# Side-chain recognition of a Chitinophagaceae helix-turn-helix protein by a minibinder

A helix rich in alanine offers a partner little to grip. The site considered here, on a helix-turn-helix domain-containing protein from Chitinophagaceae, is such a surface: a shallow nonpolar strip bordered by arginines. An 84-residue minibinder must cover the strip while accommodating the charges beside it. All structures and effects described here come from computation, and none was measured by experiment.

Target sequence: MIQERLVIRAAAIAIRDAIIAHPLSKKTPSSFATELRVDRNKVLPAFKELTGTTIRRFQLERLMEAASRMLLDGMSVKEVAIECGYKDYQNNFTRGFRKVFRMGPEEWLRLQLVAKEKTKPNRDD

Starting binder sequence: DDDEEEEEEKVEEIADQIFEIVNMIAKEDGVTDGEDFRELAAVFLRFYFIQNPDFRPFAPELLELMEKRFEEQIKKEKEKKKKQ

The predicted pose of the binder on its target:
Amino acid sequence: MIQERLVIRAAAIAIRDAIIAHPLSKKTPSSFATELRVDRNKVLPAFKELTGTTIRRFQLERLMEAASRMLLDGMSVKEVAIECGYKDYQNNFTRGFRKVFRMGPEEWLRLQLVAKEKTKPNRDD
Amino acid sequence: DDDEEEEEEKVEEIADQIFEIVNMIAKEDGVTDGEDFRELAAVFLRFYFIQNPDFRPFAPELLELMEKRFEEQIKKEKEKKKKQ
């Protein structure tokens, strides 16, 4: 039992690191547990204790962070959605992006570009 | 060959990275036994190779490097206790 607890914690850390390293991966939460040969019912709570959220939510967050970098690099919303694996860029990508950033990708990008312009304050203005 | 030296440095960097993770788990749970550490390290290496299969041939070297580092850490901790 003590040995299993250590294995479960190690598995949770490995899953976190795999998602960080491969944010575009389409692995399901259950597939992580199966591949690591660990009890799904134990690793999911351990992952939440480690990261503060579920595997699925953590995956969404890392995916949308990658999407945001693609937007800043000049890719269109449509191109980014396709790159992130969305067959239809409209509703599902925008909904996921809004869950993470609390606004749509177009509005988010506009605010980022405006914020960059305001990093050089003008005292006369 | 310069390529072989870069590969050896990469393997050592990976071993150090994984050791830090495994050792953190070991410390939090009070693992001081070398056999338990080795077992945990081997499990984590298996997890690592799922995402990084190109490094699978280096499993014996990675495990040996981590075990050596663990043994050195335990030796240093025993020497500190004797000085107290």

In the starting model, the binder's first helix places Ile21 against target Ile13, and Ile25 against Arg9, Ala10 and Ile13. Its Glu28 and Asp29 form salt bridges with target Arg9 and Arg5, respectively. From the second helix, Leu40, Val43, Phe44 and Phe47 cover the target from Leu6 to Ala14, while Ile50 and Gln51 meet Glu35 and Ala18. Each mutant is made from, and compared with, the best design so far, called the reference. All substitutions are in the binder.

1. Asp36→Ile with Glu39→Pro is predicted to be severely damaging. Neither original residue, both in the second helix, touches the target consistently, and the mutant cannot be placed on it with confidence. Proline lacks the amide hydrogen that helical bonding requires, so distortion of the helix is a plausible cause, although the pair does not separate the two effects.

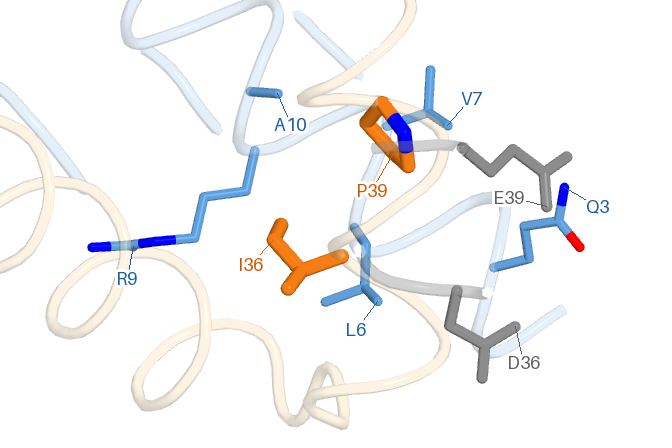
Asp36→Ile and Glu39→Pro laid onto the reference pose near target Gln3, Leu6 and Val7, with old side chains gray, new ones orange and target residues blue. Throughout, dashed lines are the polar contacts of just the one model drawn; the text goes by what most predictions agree on, which may be fewer bonds.

2. The mutant combining Met24→Ala and Glu28→Tyr is expected to be a much weaker binder. In the reference, these first-helix residues graze target Ile13 and pair with Arg9, respectively; the mutant has no well-defined binding mode. Tyrosine cannot replace the charge of a carboxylate, which may matter more than the marginal methionine contact.

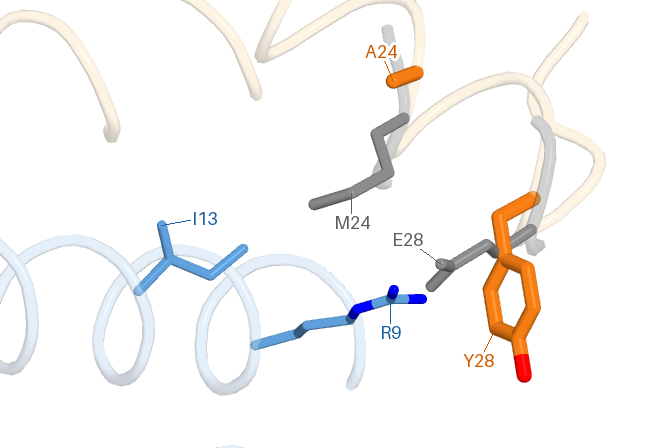
Met24→Ala and Glu28→Tyr beside target Arg9 and Ile13.

3. With Glu5→Lys and Ile50→Ala, the binder is predicted to bind far more weakly. Glu5, early in the first helix, has no persistent partner on the target, whereas Ile50 rests against target Glu35. No reliable complex emerges. Alanine may be too short to preserve that packing, but the distant charge reversal could also contribute.

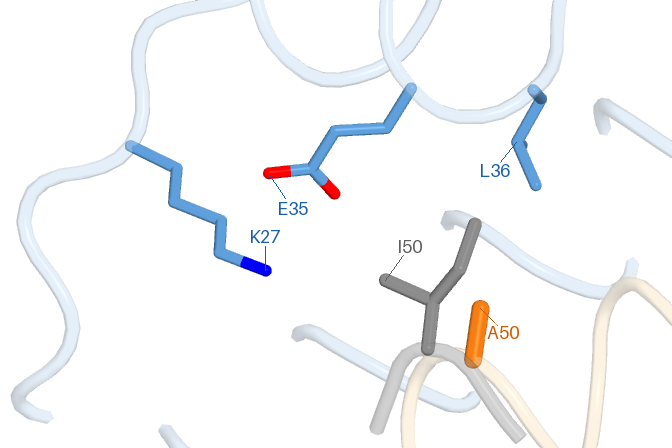
Ile50→Ala near target Lys27, Glu35 and Leu36.

4. Glu28→Gln together with Leu40→Phe is predicted to be highly damaging. The mutant's position on the target is uncertain, and two contacts of the reference are at stake. Glutamine keeps the shape of Glu28 but lacks its charge for pairing with target Arg9, and phenylalanine puts a rigid ring where Leu40 meets target Leu6. Either change could account for the loss.

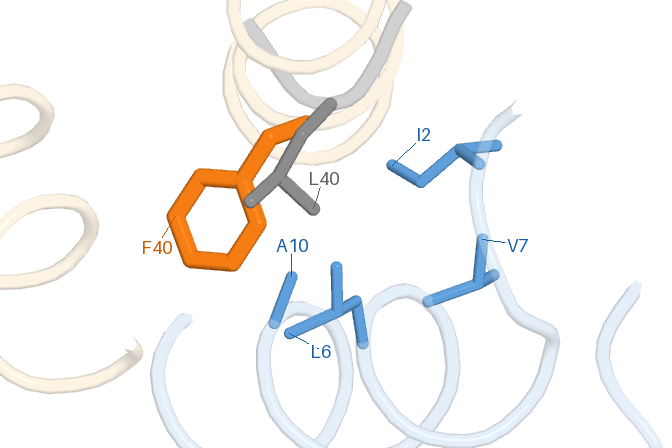
Leu40→Phe among target Ile2, Leu6, Val7 and Ala10.

5. The conservative pair Leu40→Met and Ile50→Leu is expected to give a weaker binder, though the decline is less severe than in the preceding mutants. The original side chains lie on target Leu6 and Glu35, and their replacements yield no dependable arrangement. Both positions stay hydrophobic, suggesting that shape matters at one or both. The starting design remains the reference.

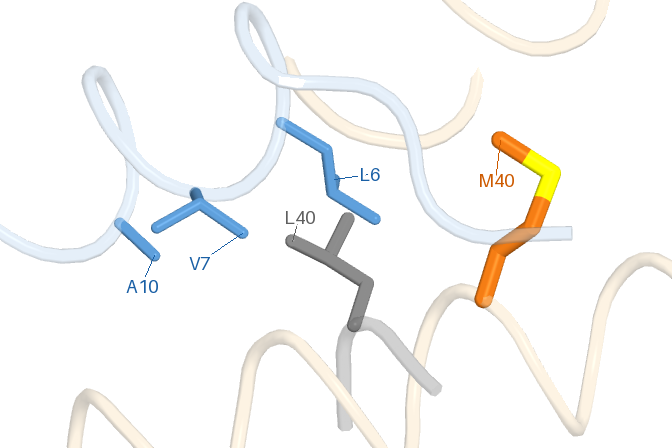
Leu40→Met facing target Leu6, Val7 and Ala10.

6. Asp29→Glu with Phe47→Ser is predicted to be advantageous. Glu29 retains the salt bridge to target Arg5 and the packing on Leu6, and, being longer by a methylene group, also reaches Arg9. Ser47 gives up the ring's coverage of target Ala10, Ala11, Ala14 and Leu36, and only brushes Ala14, Ala18 and Leu36. Binder Val43 moves from Val7 onto Ala10 and Ala11, and Asp36 now meets target Ile2. Better charge pairing, closer seating without the ring, or both may underlie the gain. This mutant becomes the reference.

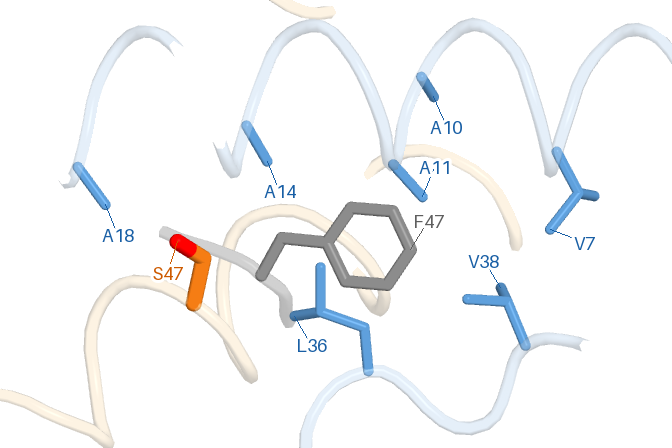
Phe47→Ser opposite target Ala10, Ala11, Ala14, Ala18 and Leu36.

7. The single mutant Phe44→Leu is predicted to bind more weakly. Phenylalanine spans target Ala10, Ile13 and Ala14, whereas leucine touches only Ala14. Farther along, binder Ile50 loses target Lys27, and Gln51 exchanges its hydrogen bond to Ser25 for one to His22. Alanines project so little that a broad side chain is probably needed to cover this patch.

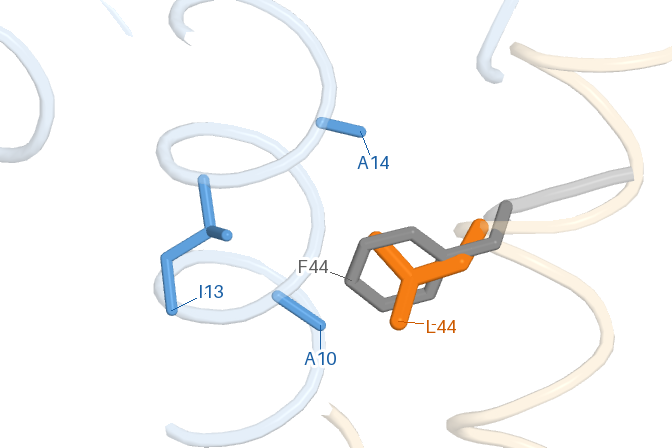
Phe44→Leu over target Ala10, Ile13 and Ala14.

8. Phe44→Asn is expected to make a far weaker binder. The ring's packing on target Ala10, Ile13 and Ala14 gives way to a complex too uncertain to interpret. Asparagine is small and polar, and these nonpolar side chains offer its amide no hydrogen bonds. Taken with the leucine mutant, this suggests that position 44 needs both bulk and hydrophobicity.

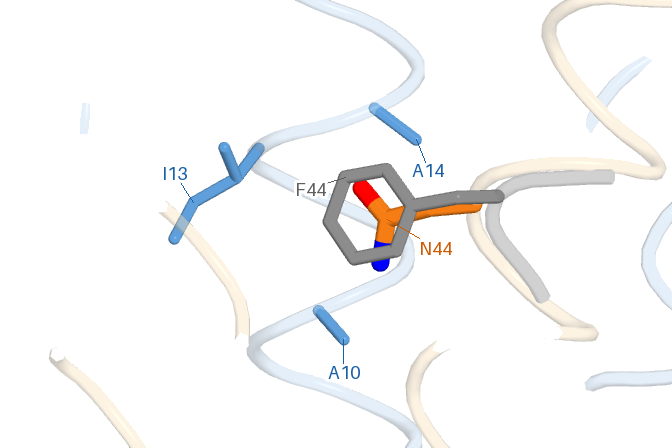
Phe44→Asn against target Ala10, Ile13 and Ala14.

9. Glu29→Gln is predicted to be strongly damaging. The reference glutamate bridges target Arg5 and Arg9 while resting on Leu6, but the glutamine mutant finds no convincing placement. Because the two side chains are nearly identical in size, the comparison points to negative charge as the important property. A neutral amide is apparently a poor substitute between these arginines.

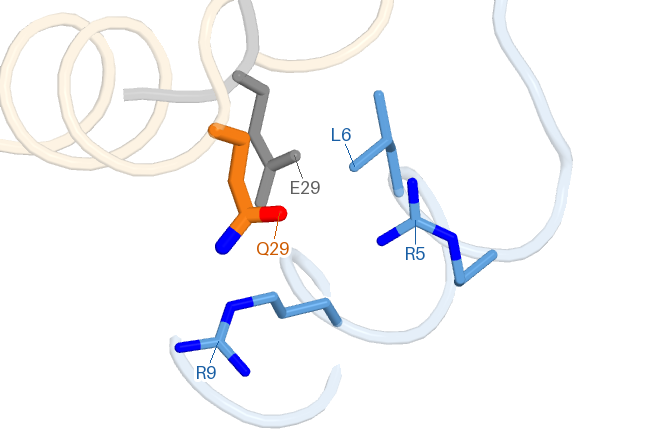
Glu29→Gln beside target Arg5, Leu6 and Arg9.

10. With Asp36→Ile alone, the binder is predicted to bind more tightly. Aspartate packs against target Ile2 and hydrogen-bonds to its backbone, whereas isoleucine makes only glancing contact with Gln3 and Leu6. Binder Leu40 gains target Val7; Glu39 and Leu40 leave Ile2, and Ile50 leaves Lys27. These contacts do not clearly explain the gain, though isoleucine may suit the helix and its nonpolar neighbours better. The result also casts suspicion on the proline in mutant 1, albeit in a different background. Ile36 is carried into the new reference.

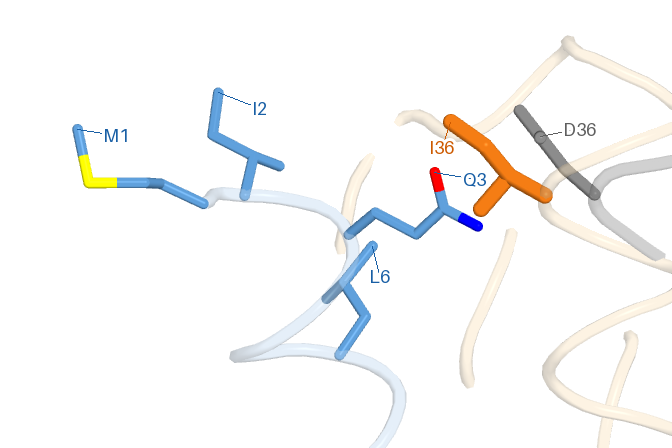
Asp36→Ile near target Met1, Ile2, Gln3 and Leu6.

11. Glu28→Ile combined with Val31→Ile is expected to weaken binding greatly. Position 28 loses its salt bridge to target Arg9 and has no lasting contact in its place. In the loop between the binder's helices, Ile31 packs on target Leu6, which valine only skims. Binder Ile25 loses Ala10, while Arg46 gains Glu35 and Ile50 gains Lys27 and Phe32. The added packing does not compensate, and the missing carboxylate, a feature shared with mutants 2 and 4, is a likely cause.

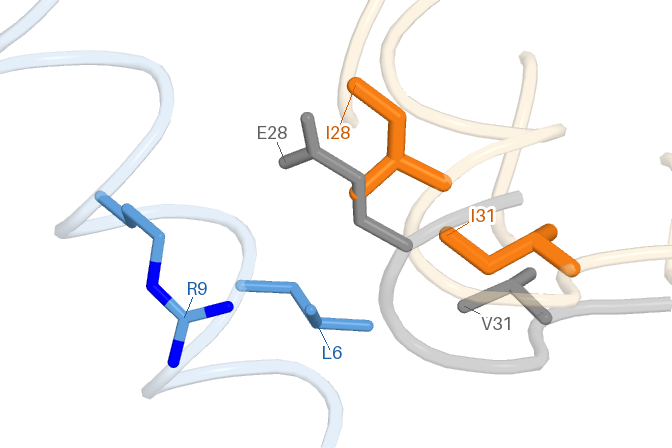
Glu28→Ile and Val31→Ile next to target Leu6 and Arg9.

12. The double mutant Val43→Asp and Ser47→Met is predicted to bind much more weakly. Valine covers target Ala10 and Ala11, but aspartate makes no sustained contact. The binder adopts a different orientation, in which Met47 lies on Val7, Ala10 and Ala11, away from the residues that serine brushes. The cost of burying a charge against alanines may drive the rearrangement, although the longer methionine could share responsibility.

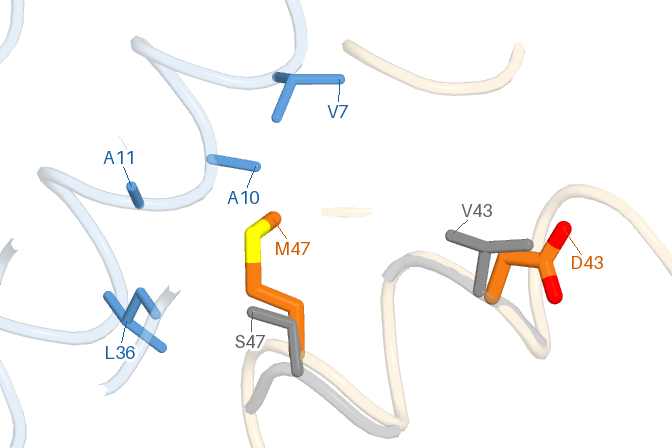
Val43→Asp and Ser47→Met near target Val7, Ala10, Ala11 and Leu36, with the old binder laid onto the new pose.

13. Glu29→Pro with Gln51→Leu is predicted to be very damaging. Proline loses the links to target Arg5, Arg9 and Leu6, and may disturb the end of the first helix. Whereas Gln51 rests on target His22, Leu51 settles among Ala14, Ile15, Phe32, Glu35 and Leu36. The binder shifts: Ile50 gains Leu36, but Ile25 leaves Ala10 and Ile13, and Leu40 leaves Val7. New hydrophobic contact at one end thus accompanies the loss of charge pairing and central packing.

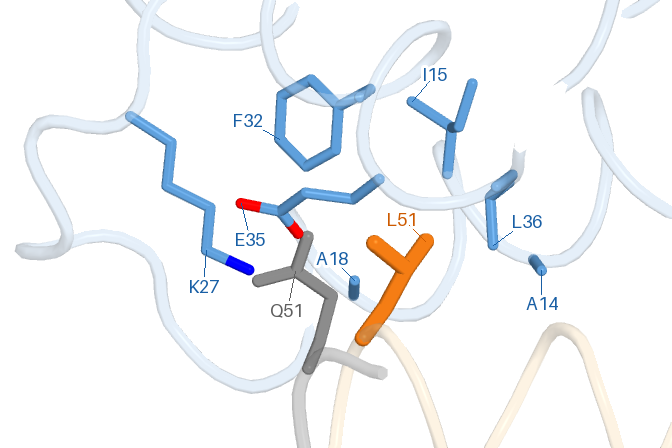
Gln51→Leu among target Ala14, Ile15, Phe32, Glu35 and Leu36, with the old binder laid onto the new pose.

14. Glu29→Ala and Gln51→Arg together are expected to produce a much weaker binder. Alanine still touches target Leu6 but cannot pair with Arg5 or Arg9. Arginine preserves the packing on target His22 and adds a hydrogen bond to it. Since neutralizing position 29 is enough to do harm in mutant 9, the lost charge is the likelier explanation, and the effect of Arg51 alone remains unknown.

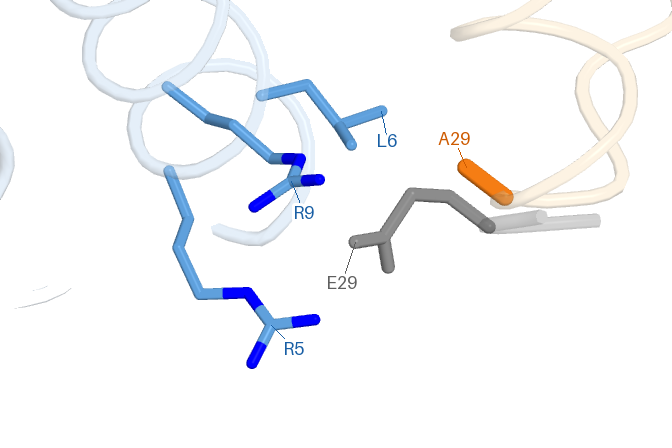
Glu29→Ala beside target Arg5, Leu6 and Arg9.

15. Leu40→Arg is predicted to reduce binding sharply. Leucine lies against target Leu6 and Val7 in the reference, and with arginine no trustworthy complex is obtained. A long, positively charged side chain probably fits poorly on this aliphatic patch, where it would give up water without gaining an acidic partner.

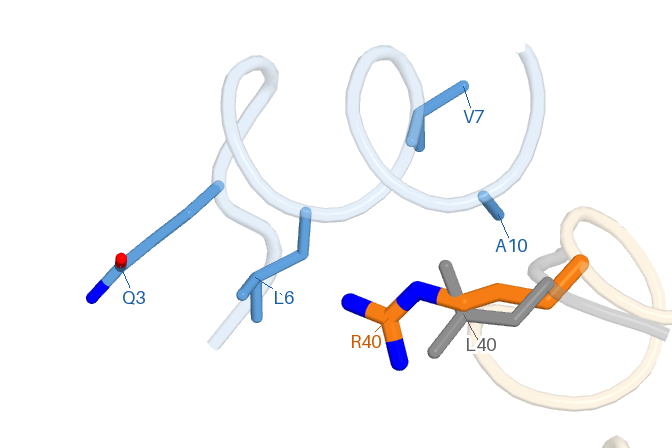
Leu40→Arg facing target Gln3, Leu6, Val7 and Ala10.

16. The mutant with Asn23→Phe and Ala26→Met is expected to be a stronger binder. Neither first-helix position engages the target steadily, before or after substitution. Elsewhere, binder Ile25 gains contact with target Arg9, and Arg46 loses Leu36. The contacts leave the gain largely unexplained; an indirect effect on the packing of the binder's own helices is possible. Both substitutions enter the reference.

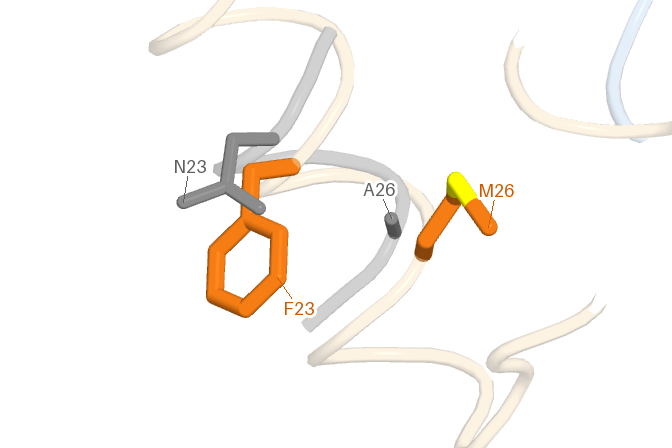
Asn23→Phe and Ala26→Met, with no target residue close enough to be drawn.

17. Leu40→Phe on its own is predicted to be severely damaging. Leucine packs against target Leu6 and Val7, whereas the aromatic mutant cannot be positioned reliably. The ring is nonpolar but probably too large or inflexible for this space, which could also suffice to explain mutant 4. The reference is unchanged.

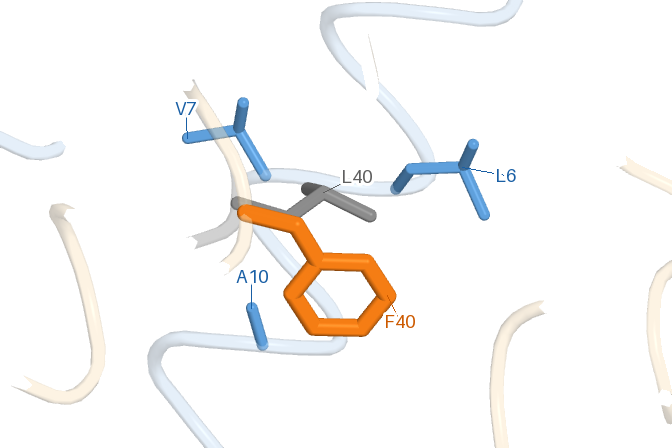
Leu40→Phe against target Leu6, Val7 and Ala10.

The best design overall is mutant 16, which carries Asn23→Phe, Ala26→Met, Asp29→Glu, Asp36→Ile and Phe47→Ser. It has a confidently modelled interface and is predicted to bind far more tightly than the starting design.

Final binder sequence: DDDEEEEEEKVEEIADQIFEIVFMIMKEEGVTDGEIFRELAAVFLRSYFIQNPDFRPFAPELLELMEKRFEEQIKKEKEKKKKQ

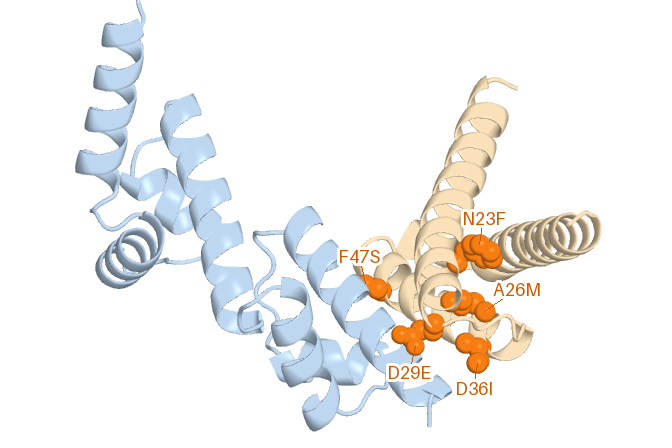
The final complex, with the target pale blue, the binder pale orange and the side chains that differ from the start as orange spheres.

For this target, the predictions favor a closely fitted nonpolar face with an acidic edge. The best-supported preferences in the binder are a carboxylate at position 29, where glutamate reaches both target Arg5 and Arg9; leucine at 40, against Leu6 and Val7; and a broad aromatic ring at 44, over Ala10, Ile13 and Ala14. Glu28 opposite Arg9, Val43 on Ala10 and Ala11, and Ile50 on Glu35 also appear worth keeping, although each is changed only in combination. Ile25 adds packing on Arg9, Ala10 and Ile13.

At the margins, isoleucine is preferred to aspartate at binder position 36, near target Gln3, which also forms a hydrogen bond with binder Glu39. Gln51 rests on target His22 at the other end. A small residue at 47 is compatible with improved predicted binding, and Phe23 and Met26 are favored as a pair despite lying outside the interface.

The predictions argue against neutralizing the acidic edge, putting charged or polar groups on the nonpolar strip, enlarging Leu40 or shrinking Phe44, and they give reason for caution with proline in either helix. Extra peripheral contacts are not expected to make up for losing the salt bridges or the central packing.